# A nanobody against the helix and strand surface of an EthD domain

The binder covers a surface of an EthD domain-containing protein from Alphaproteobacteria where a helical region lies beside a β-sheet. The helical side presents acidic residues, the strand side offers backbone groups for hydrogen bonding, and both contribute nonpolar side chains.

Target sequence: MPAAFFIVRATVTDPAKRAAFDAWYSREHVPDAVKSFGATRAWRYWSLTEPSLHHAMYQFPDQDALDRAMSGPHLDRLIADFNRDWPDETRTREMLVLAEEFVP

Starting nanobody (VHH) sequence: QVQLVESGGGLVQAGGSLRLSCGASGTISRIDFMGWYRQASGKQRELVASIFLNGSTNYADSVKGRFTISRDNAKNTVYLQMNSLKPEDTAVYYCKALVRRDDDSAFYWGQGTQVTVSS

Predicted structure:
Amino acid sequence: MPAAFFIVRATVTDPAKRAAFDAWYSREHVPDAVKSFGATRAWRYWSLTEPSLHHAMYQFPDQDALDRAMSGPHLDRLIADFNRDWPDETRTREMLVLAEEFVP
Amino acid sequence: QVQLVESGGGLVQAGGSLRLSCGASGTISRIDFMGWYRQASGKQRELVASIFLNGSTNYADSVKGRFTISRDNAKNTVYLQMNSLKPEDTAVYYCKALVRRDDDSAFYWGQGTQVTVSS
């Protein structure tokens, strides 16, 4: 079964908020999300071409695991936590299934 | 604002069939994901079936071969065809969708529809 991924892209329009957002995501949000989703790995990125864009990516063993994570009560709570602390920041989301992994 | 409305629930005998519908209305650019979930009395909500915009589907083991999820993108509607119903399928069934609007997306829940399967 191919791995699956959940991506959350957040827009932090105010540059003055980015350091605090970065620290909060690292200290609190990603660890909570990884544990709550049962993700096997996670990554965070700041976009090099759109400085306001932050990506969080969570890996799951397969699509079944991703679907279970998206159906649980923890997703709603994690969204509420984000909205409470970051009410002005919008998000888009993506769900992916691994088509190919190439290791040189 | 987006609203999801479920319909098609009711009382049915074991072995019978029901078809649930969930229509989405409001400001919608696209619906990336739709799913059916259920919550039996005293239990946690669980995934029943899901369908992505690309047509990929997933089913809980307990319903595989009996339930079929489908979607009508023109109507922003998802369906759950439930065949060979068992008393353990009794629950409130909820629709959930990941809805994209302009530069934002969010999850929305319906209010639920009761399905009762009598022996």

All structures here are computed rather than measured, so every effect on binding is a prediction. Numbering runs sequentially along each chain and follows no antibody scheme.

At the start, binder CDR2 faces target D64, D67 and M95, while CDR3 runs along target T90 to R93 and reaches target M70 and L75. Binder framework residues Y37 and L47 rest against target S71 and D67, respectively. All substitutions are in the binder, and each variant is compared with its parent sequence, the best design up to that point.

## CDR2 at the helix and CDR3 along the strand

Modeling suggests that, upon S50D, the binder loses affinity for the target. Binder S50, in CDR2, hydrogen-bonds to target D67. Aspartate would bring a second carboxylate up to that acid, so repulsion is a likely cause, although the variant cannot be placed reliably on the target. S50 stays.

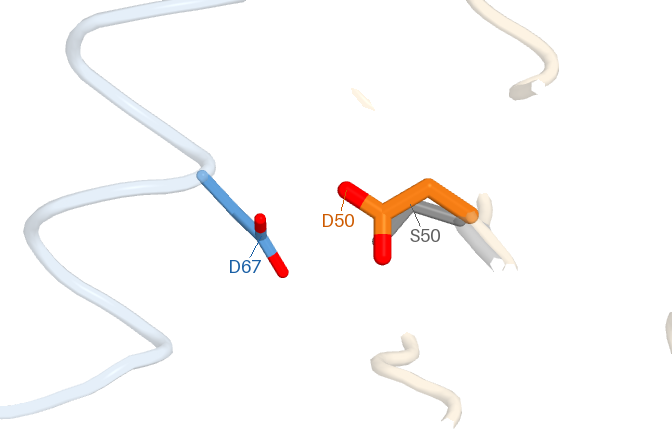
S50D is overlaid on the parent pose near target D67, with the old side chain gray, the new one orange and the target residue blue. Each close-up shows one of several predicted models, with close polar atoms joined by dashes; the discussion ignores those that don't recur across predictions.

With L98I/F107I, predicted binding deteriorates versus the parent sequence. In CDR3, binder L98 lies against target R93, and the ring of binder F107 spans target L75, R93 and M95. Isoleucine branches close to the backbone and may cover this patch less fully. The variant's pose is uncertain, neither substitution can be blamed alone, and both are dropped.

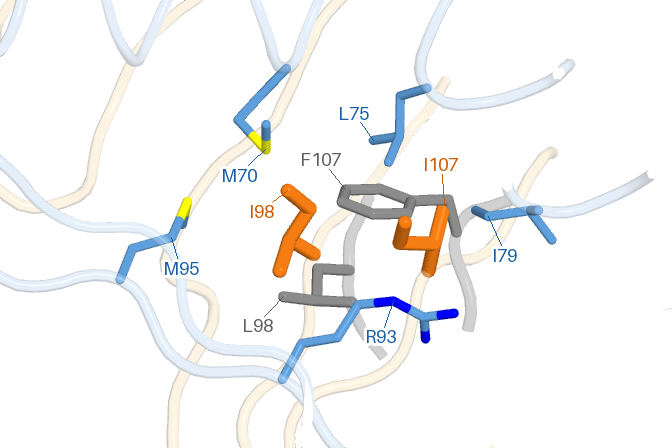
L98I/F107I is shown with target M70, L75, I79, R93 and M95.

R100L is predicted to render the binder much less sticky toward the target. Binder R100 leans on target T92, whereas the leucine variant has no dependable pose. Arginine's length or charge may help organize a CDR3 loop that carries several aspartates, but its target contact alone does not explain so large a loss.

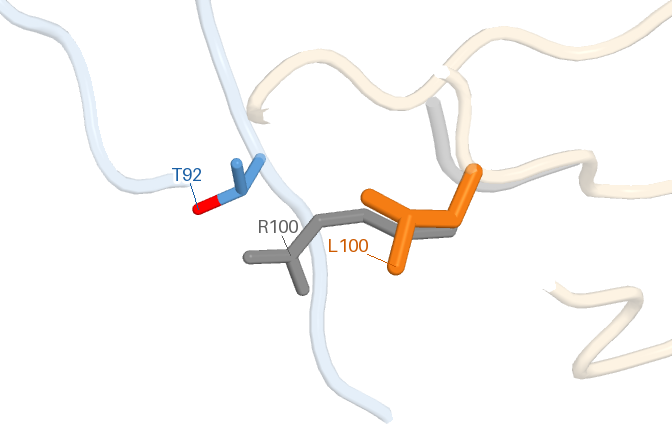
R100L is superimposed on the parent pose beside target T92.

Upon F52E, the modeled binder loses a great deal of affinity. Binder F52, in CDR2, sits against target M95, a favorable pairing of an aromatic ring with a sulfur-containing side chain. Glutamate removes that nonpolar face and adds negative charge near the target's acidic helix. Either could matter, and no trustworthy pose emerges to separate them.

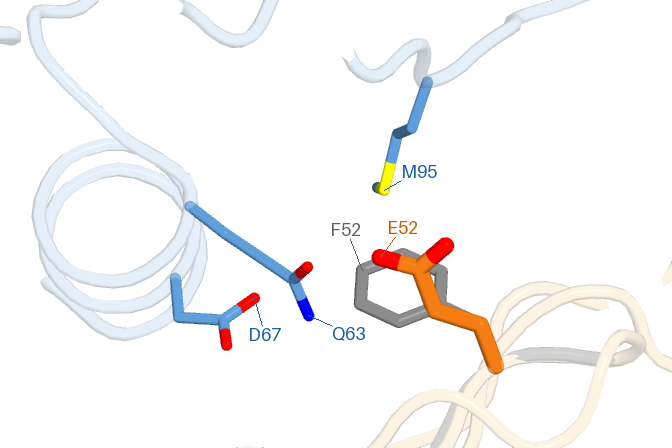
F52E is laid onto the parent pose with target Q63, D67 and M95.

With S105L, computed binding deteriorates sharply. Binder S105 ties CDR3 to the strand: its backbone hydrogen-bonds to the backbone of target R91, and it also bonds with target R93, including that residue's backbone. Such close pairing probably leaves little room for leucine, which also lacks serine's hydroxyl. The variant's placement is unresolved.

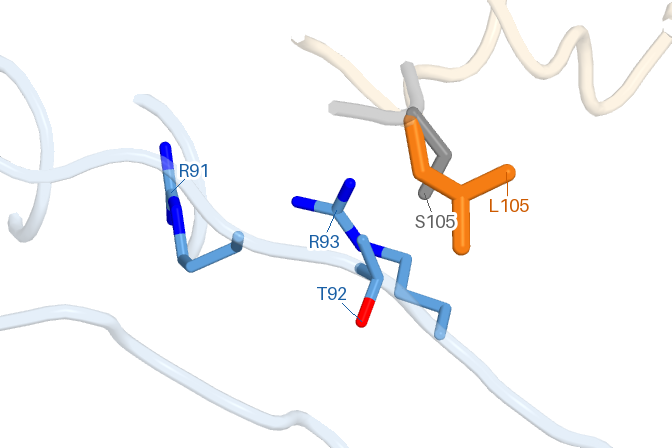
S105L is overlaid on the parent pose along target R91, T92 and R93.

S50T/S105Y is expected to make the binder far less sticky. Threonine keeps a hydroxyl where binder S50 bonds to target D67, while tyrosine puts a large ring where binder S105 meets the strand. No convincing pose results. Crowding at the strand would agree with S105L, but the effect of S50T is not isolated.

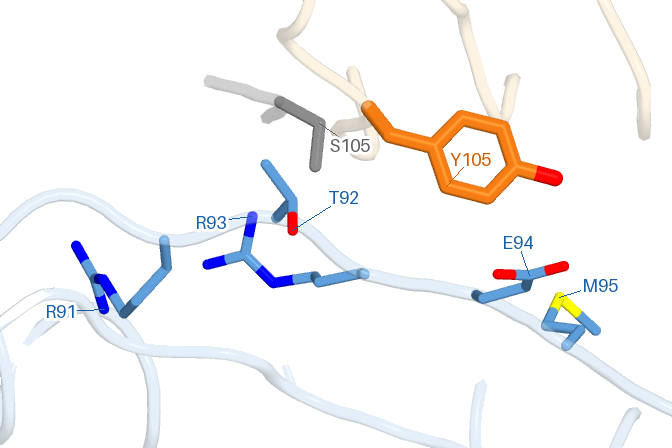
S105Y is shown beside the target segment from R91 to M95.

Modeling suggests that F52D costs the binder affinity. Aspartate, like glutamate, cannot reproduce the ring's contact with target M95, and the binding geometry again becomes uncertain. The loss is smaller than with F52E, for reasons the contacts do not reveal. The starting design remains the parent sequence.

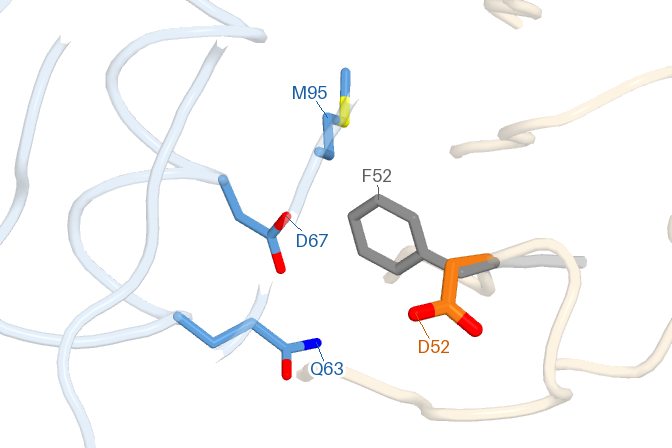
F52D is superimposed on the parent pose among target Q63, D67 and M95.

## Around the helical region

With S56D, predicted binding holds about steady. Binder S56, in CDR2, only grazes target Q63, and aspartate makes no lasting target contact. Elsewhere, binder F33 now meets target M95 and binder F52 reaches target Q63, without a net benefit. Position 56 appears peripheral enough to tolerate an acid, but the substitution is not kept.

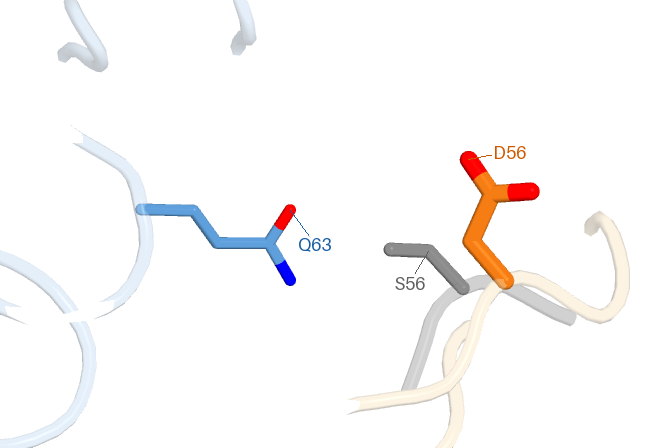
S56D is shown near target Q63.

S56L/F107I renders the binder less sticky in the predictions. Leucine replaces the serine at the fringe of target Q63, and isoleucine replaces the ring that covers target L75, R93 and M95. The new contacts cannot be assigned with confidence. F107I is shared with the earlier L98I/F107I variant, which casts suspicion on it without isolating it.

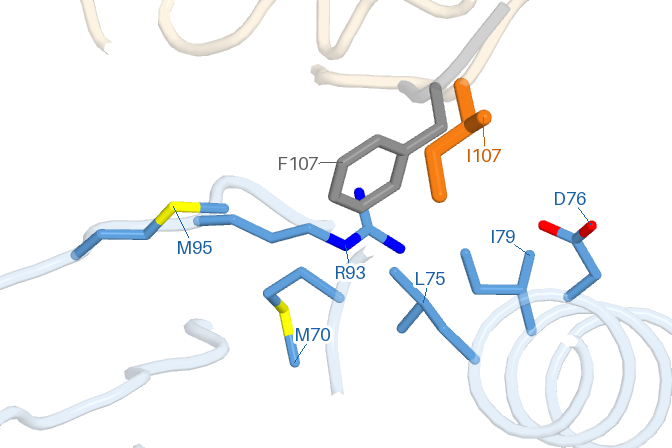
F107I is shown among target M70, L75, D76, I79, R93 and M95.

Modeling suggests that, upon S56L/N58R, the binder gains a great deal of affinity. Binder N58 hydrogen-bonds to target D64 and D67; R58 forms salt bridges with both and lies along target Q63 and D67. A long, positively charged side chain is well suited to two acids about one helical turn apart. Binder L56 only brushes target Q63, as serine does, and binder F33 picks up a contact with target M95. The contacts point toward arginine, though this variant alone cannot divide the credit. Both substitutions enter the parent sequence.

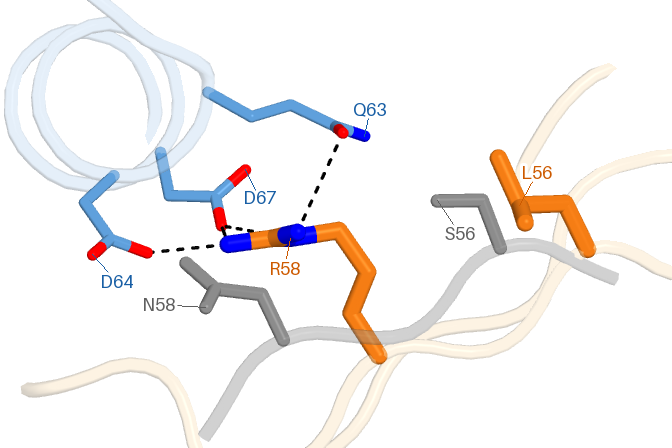
S56L/N58R is shown facing target Q63, D64 and D67.

With K96R/F107N, computed binding falls far below that of the new parent sequence. Binder K96 donates a hydrogen bond to the backbone of target M70, and binder F107 here touches target F6 as well as L75, R93 and M95. Arginine keeps the charge but changes the donor's reach and shape, while asparagine offers a small polar group to a largely nonpolar patch. Either may contribute, the pose is unreliable, and neither is retained.

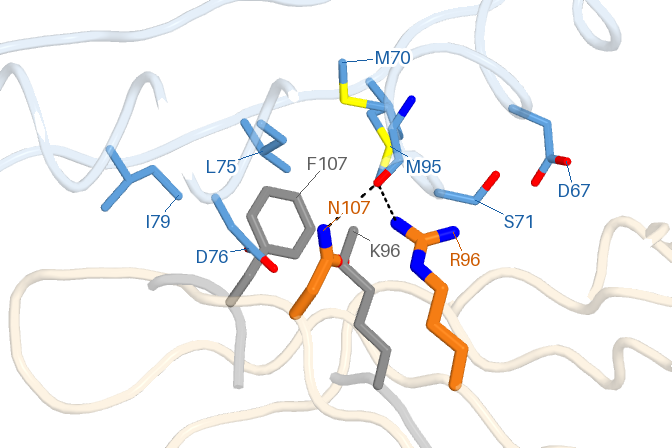
K96R/F107N is shown with target residues including M70, S71, L75 and M95.

L56S is predicted to render the binder stickier. Binder L56 skims target Q63, and the restored serine has no persistent target contact, so the contacts do not explain the gain. A polar residue may simply suit this rim position better than leucine. The reversion is carried forward, leaving N58R as the only difference from the start and establishing it as the source of the improvement so far.

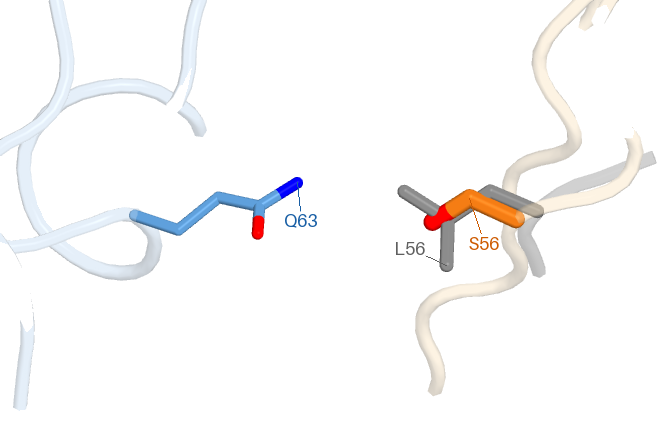
L56S is shown beside target Q63.

## The strand and its neighboring loop

Upon S105W, the binder is predicted to lose much of its affinity. The largest side chain now replaces the serine that bonds with target R91 and R93, and no well-defined pose is found. As with leucine, bulk probably prevents the two backbones from approaching closely. S105 stays.

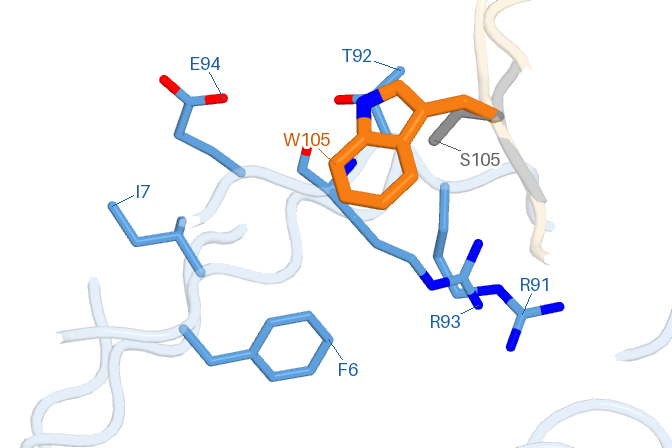
S105W is laid onto the parent pose with target F6, I7 and R91 to E94.

With D103I, predicted binding improves over the parent sequence. Binder D103, in CDR3, makes only glancing contact with target T90 and T92, whereas isoleucine settles against target T90, in the loop just before the strand. Threonine has a methyl group that a branched hydrocarbon can cover without the cost of desolvating a charge, which may explain the gain. Binder R100 gives up its contact with target T92, and binder D104 loses its hydrogen bond to the backbone of target R91, so neither interaction seems essential here. D103I joins the parent sequence.

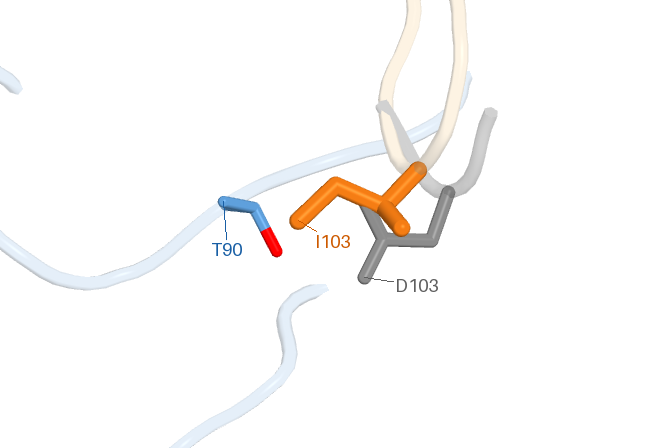
D103I is shown next to target T90.

F52Y/S105W makes the modeled binder far less sticky. Tyrosine adds a hydroxyl to the ring resting on target M95, and tryptophan again replaces the serine paired with the strand. The variant cannot be positioned with confidence. Because S105W is very damaging alone, this result says little about F52Y, and both are dropped.

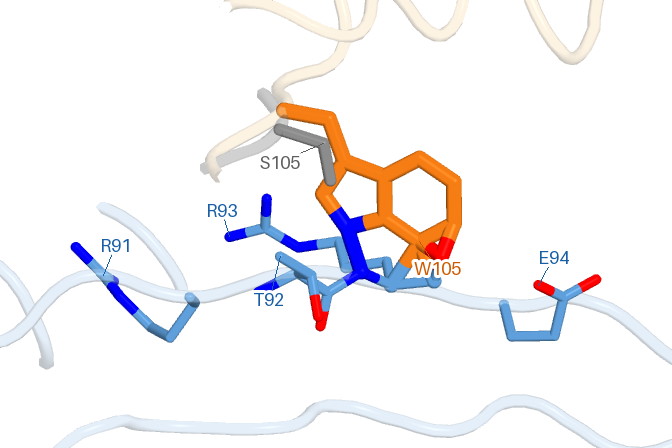
S105W is shown along target R91, T92, R93 and E94.

Modeling suggests that, upon D102R, the binder roughly retains its affinity. Neither aspartate nor arginine at this CDR3 position holds a contact with the target. Unlike at binder position 58, the added positive charge finds no target partner, which probably explains why it brings no benefit. The parent sequence keeps D102.

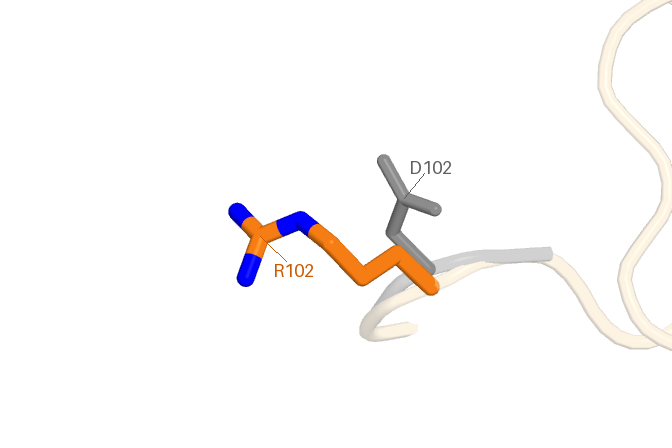
D102R is shown with no target residue close enough to be drawn.

With A106P, computed binding deteriorates severely. Binder A106 lightly touches target R93, and proline adds only a faint contact with target I79, too small a change to account for the loss. Proline removes a backbone NH and restricts the chain between binder S105 and F107, so it may strain the conformation those neighbors need. Alanine stays.

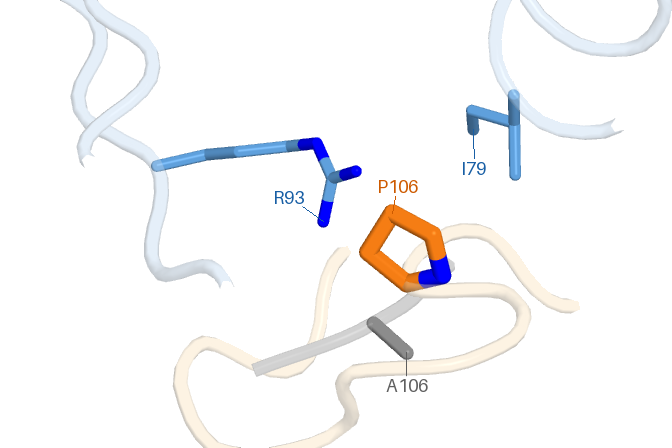
A106P is shown with target I79 and R93.

F52W is expected to render the binder much less sticky. Tryptophan still rests on target M95, as phenylalanine does, so the loss is not explained by that contact. The larger ring may fit the available space poorly. Together with F52E and F52D, this suggests that both size and nonpolar character matter, and F52 is retained.

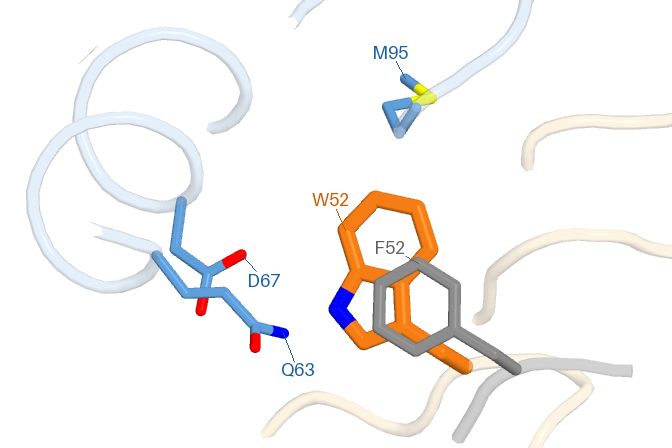
F52W is shown among target Q63, D67 and M95.

## The interface as a whole

The best design carries N58R/D103I and is predicted to bind far better than the start, with moderate confidence in its modeled interface.

Final sequence: QVQLVESGGGLVQAGGSLRLSCGASGTISRIDFMGWYRQASGKQRELVASIFLNGSTRYADSVKGRFTISRDNAKNTVYLQMNSLKPEDTAVYYCKALVRRDIDSAFYWGQGTQVTVSS

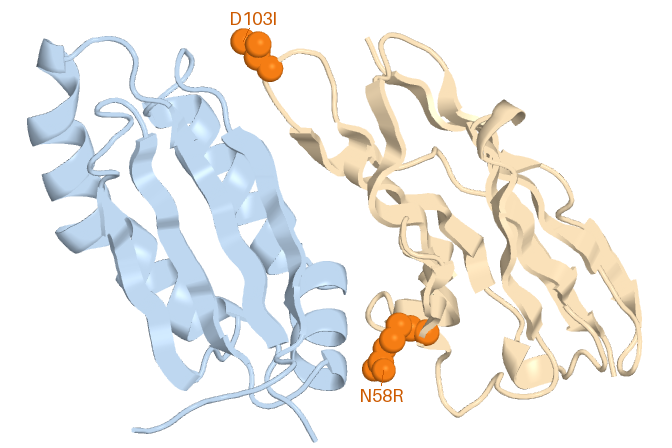
The final complex is shown with the target pale blue, the binder pale orange and the side chains changed by N58R/D103I as orange spheres.

On the helical side, the predictions favor arginine at binder position 58, pairing with target D64 and D67. Binder Y37 and L47 supply framework packing, while binder K96 and W109 hydrogen-bond to the target's M70 backbone and D76, respectively; none of these four is tested alone.

Toward the strand, they favor a small serine at binder position 105, isoleucine at 103 against target T90, and phenylalanine at 52 against target M95. Binder L98 on target R93 and binder F107 across target F6, L75, R93 and M95 also look worth keeping, though that evidence comes from paired substitutions. Binder R100 is preferred to leucine, even though its target contact is absent from the final design.

The predictions argue against acids at binder positions 50 and 52, tryptophan at 52, leucine at 56, bulk at 105 and proline at 106. They favor positive charge where it reaches the target's acids, and nonpolar contact that leaves the backbone pairing of binder S105 intact.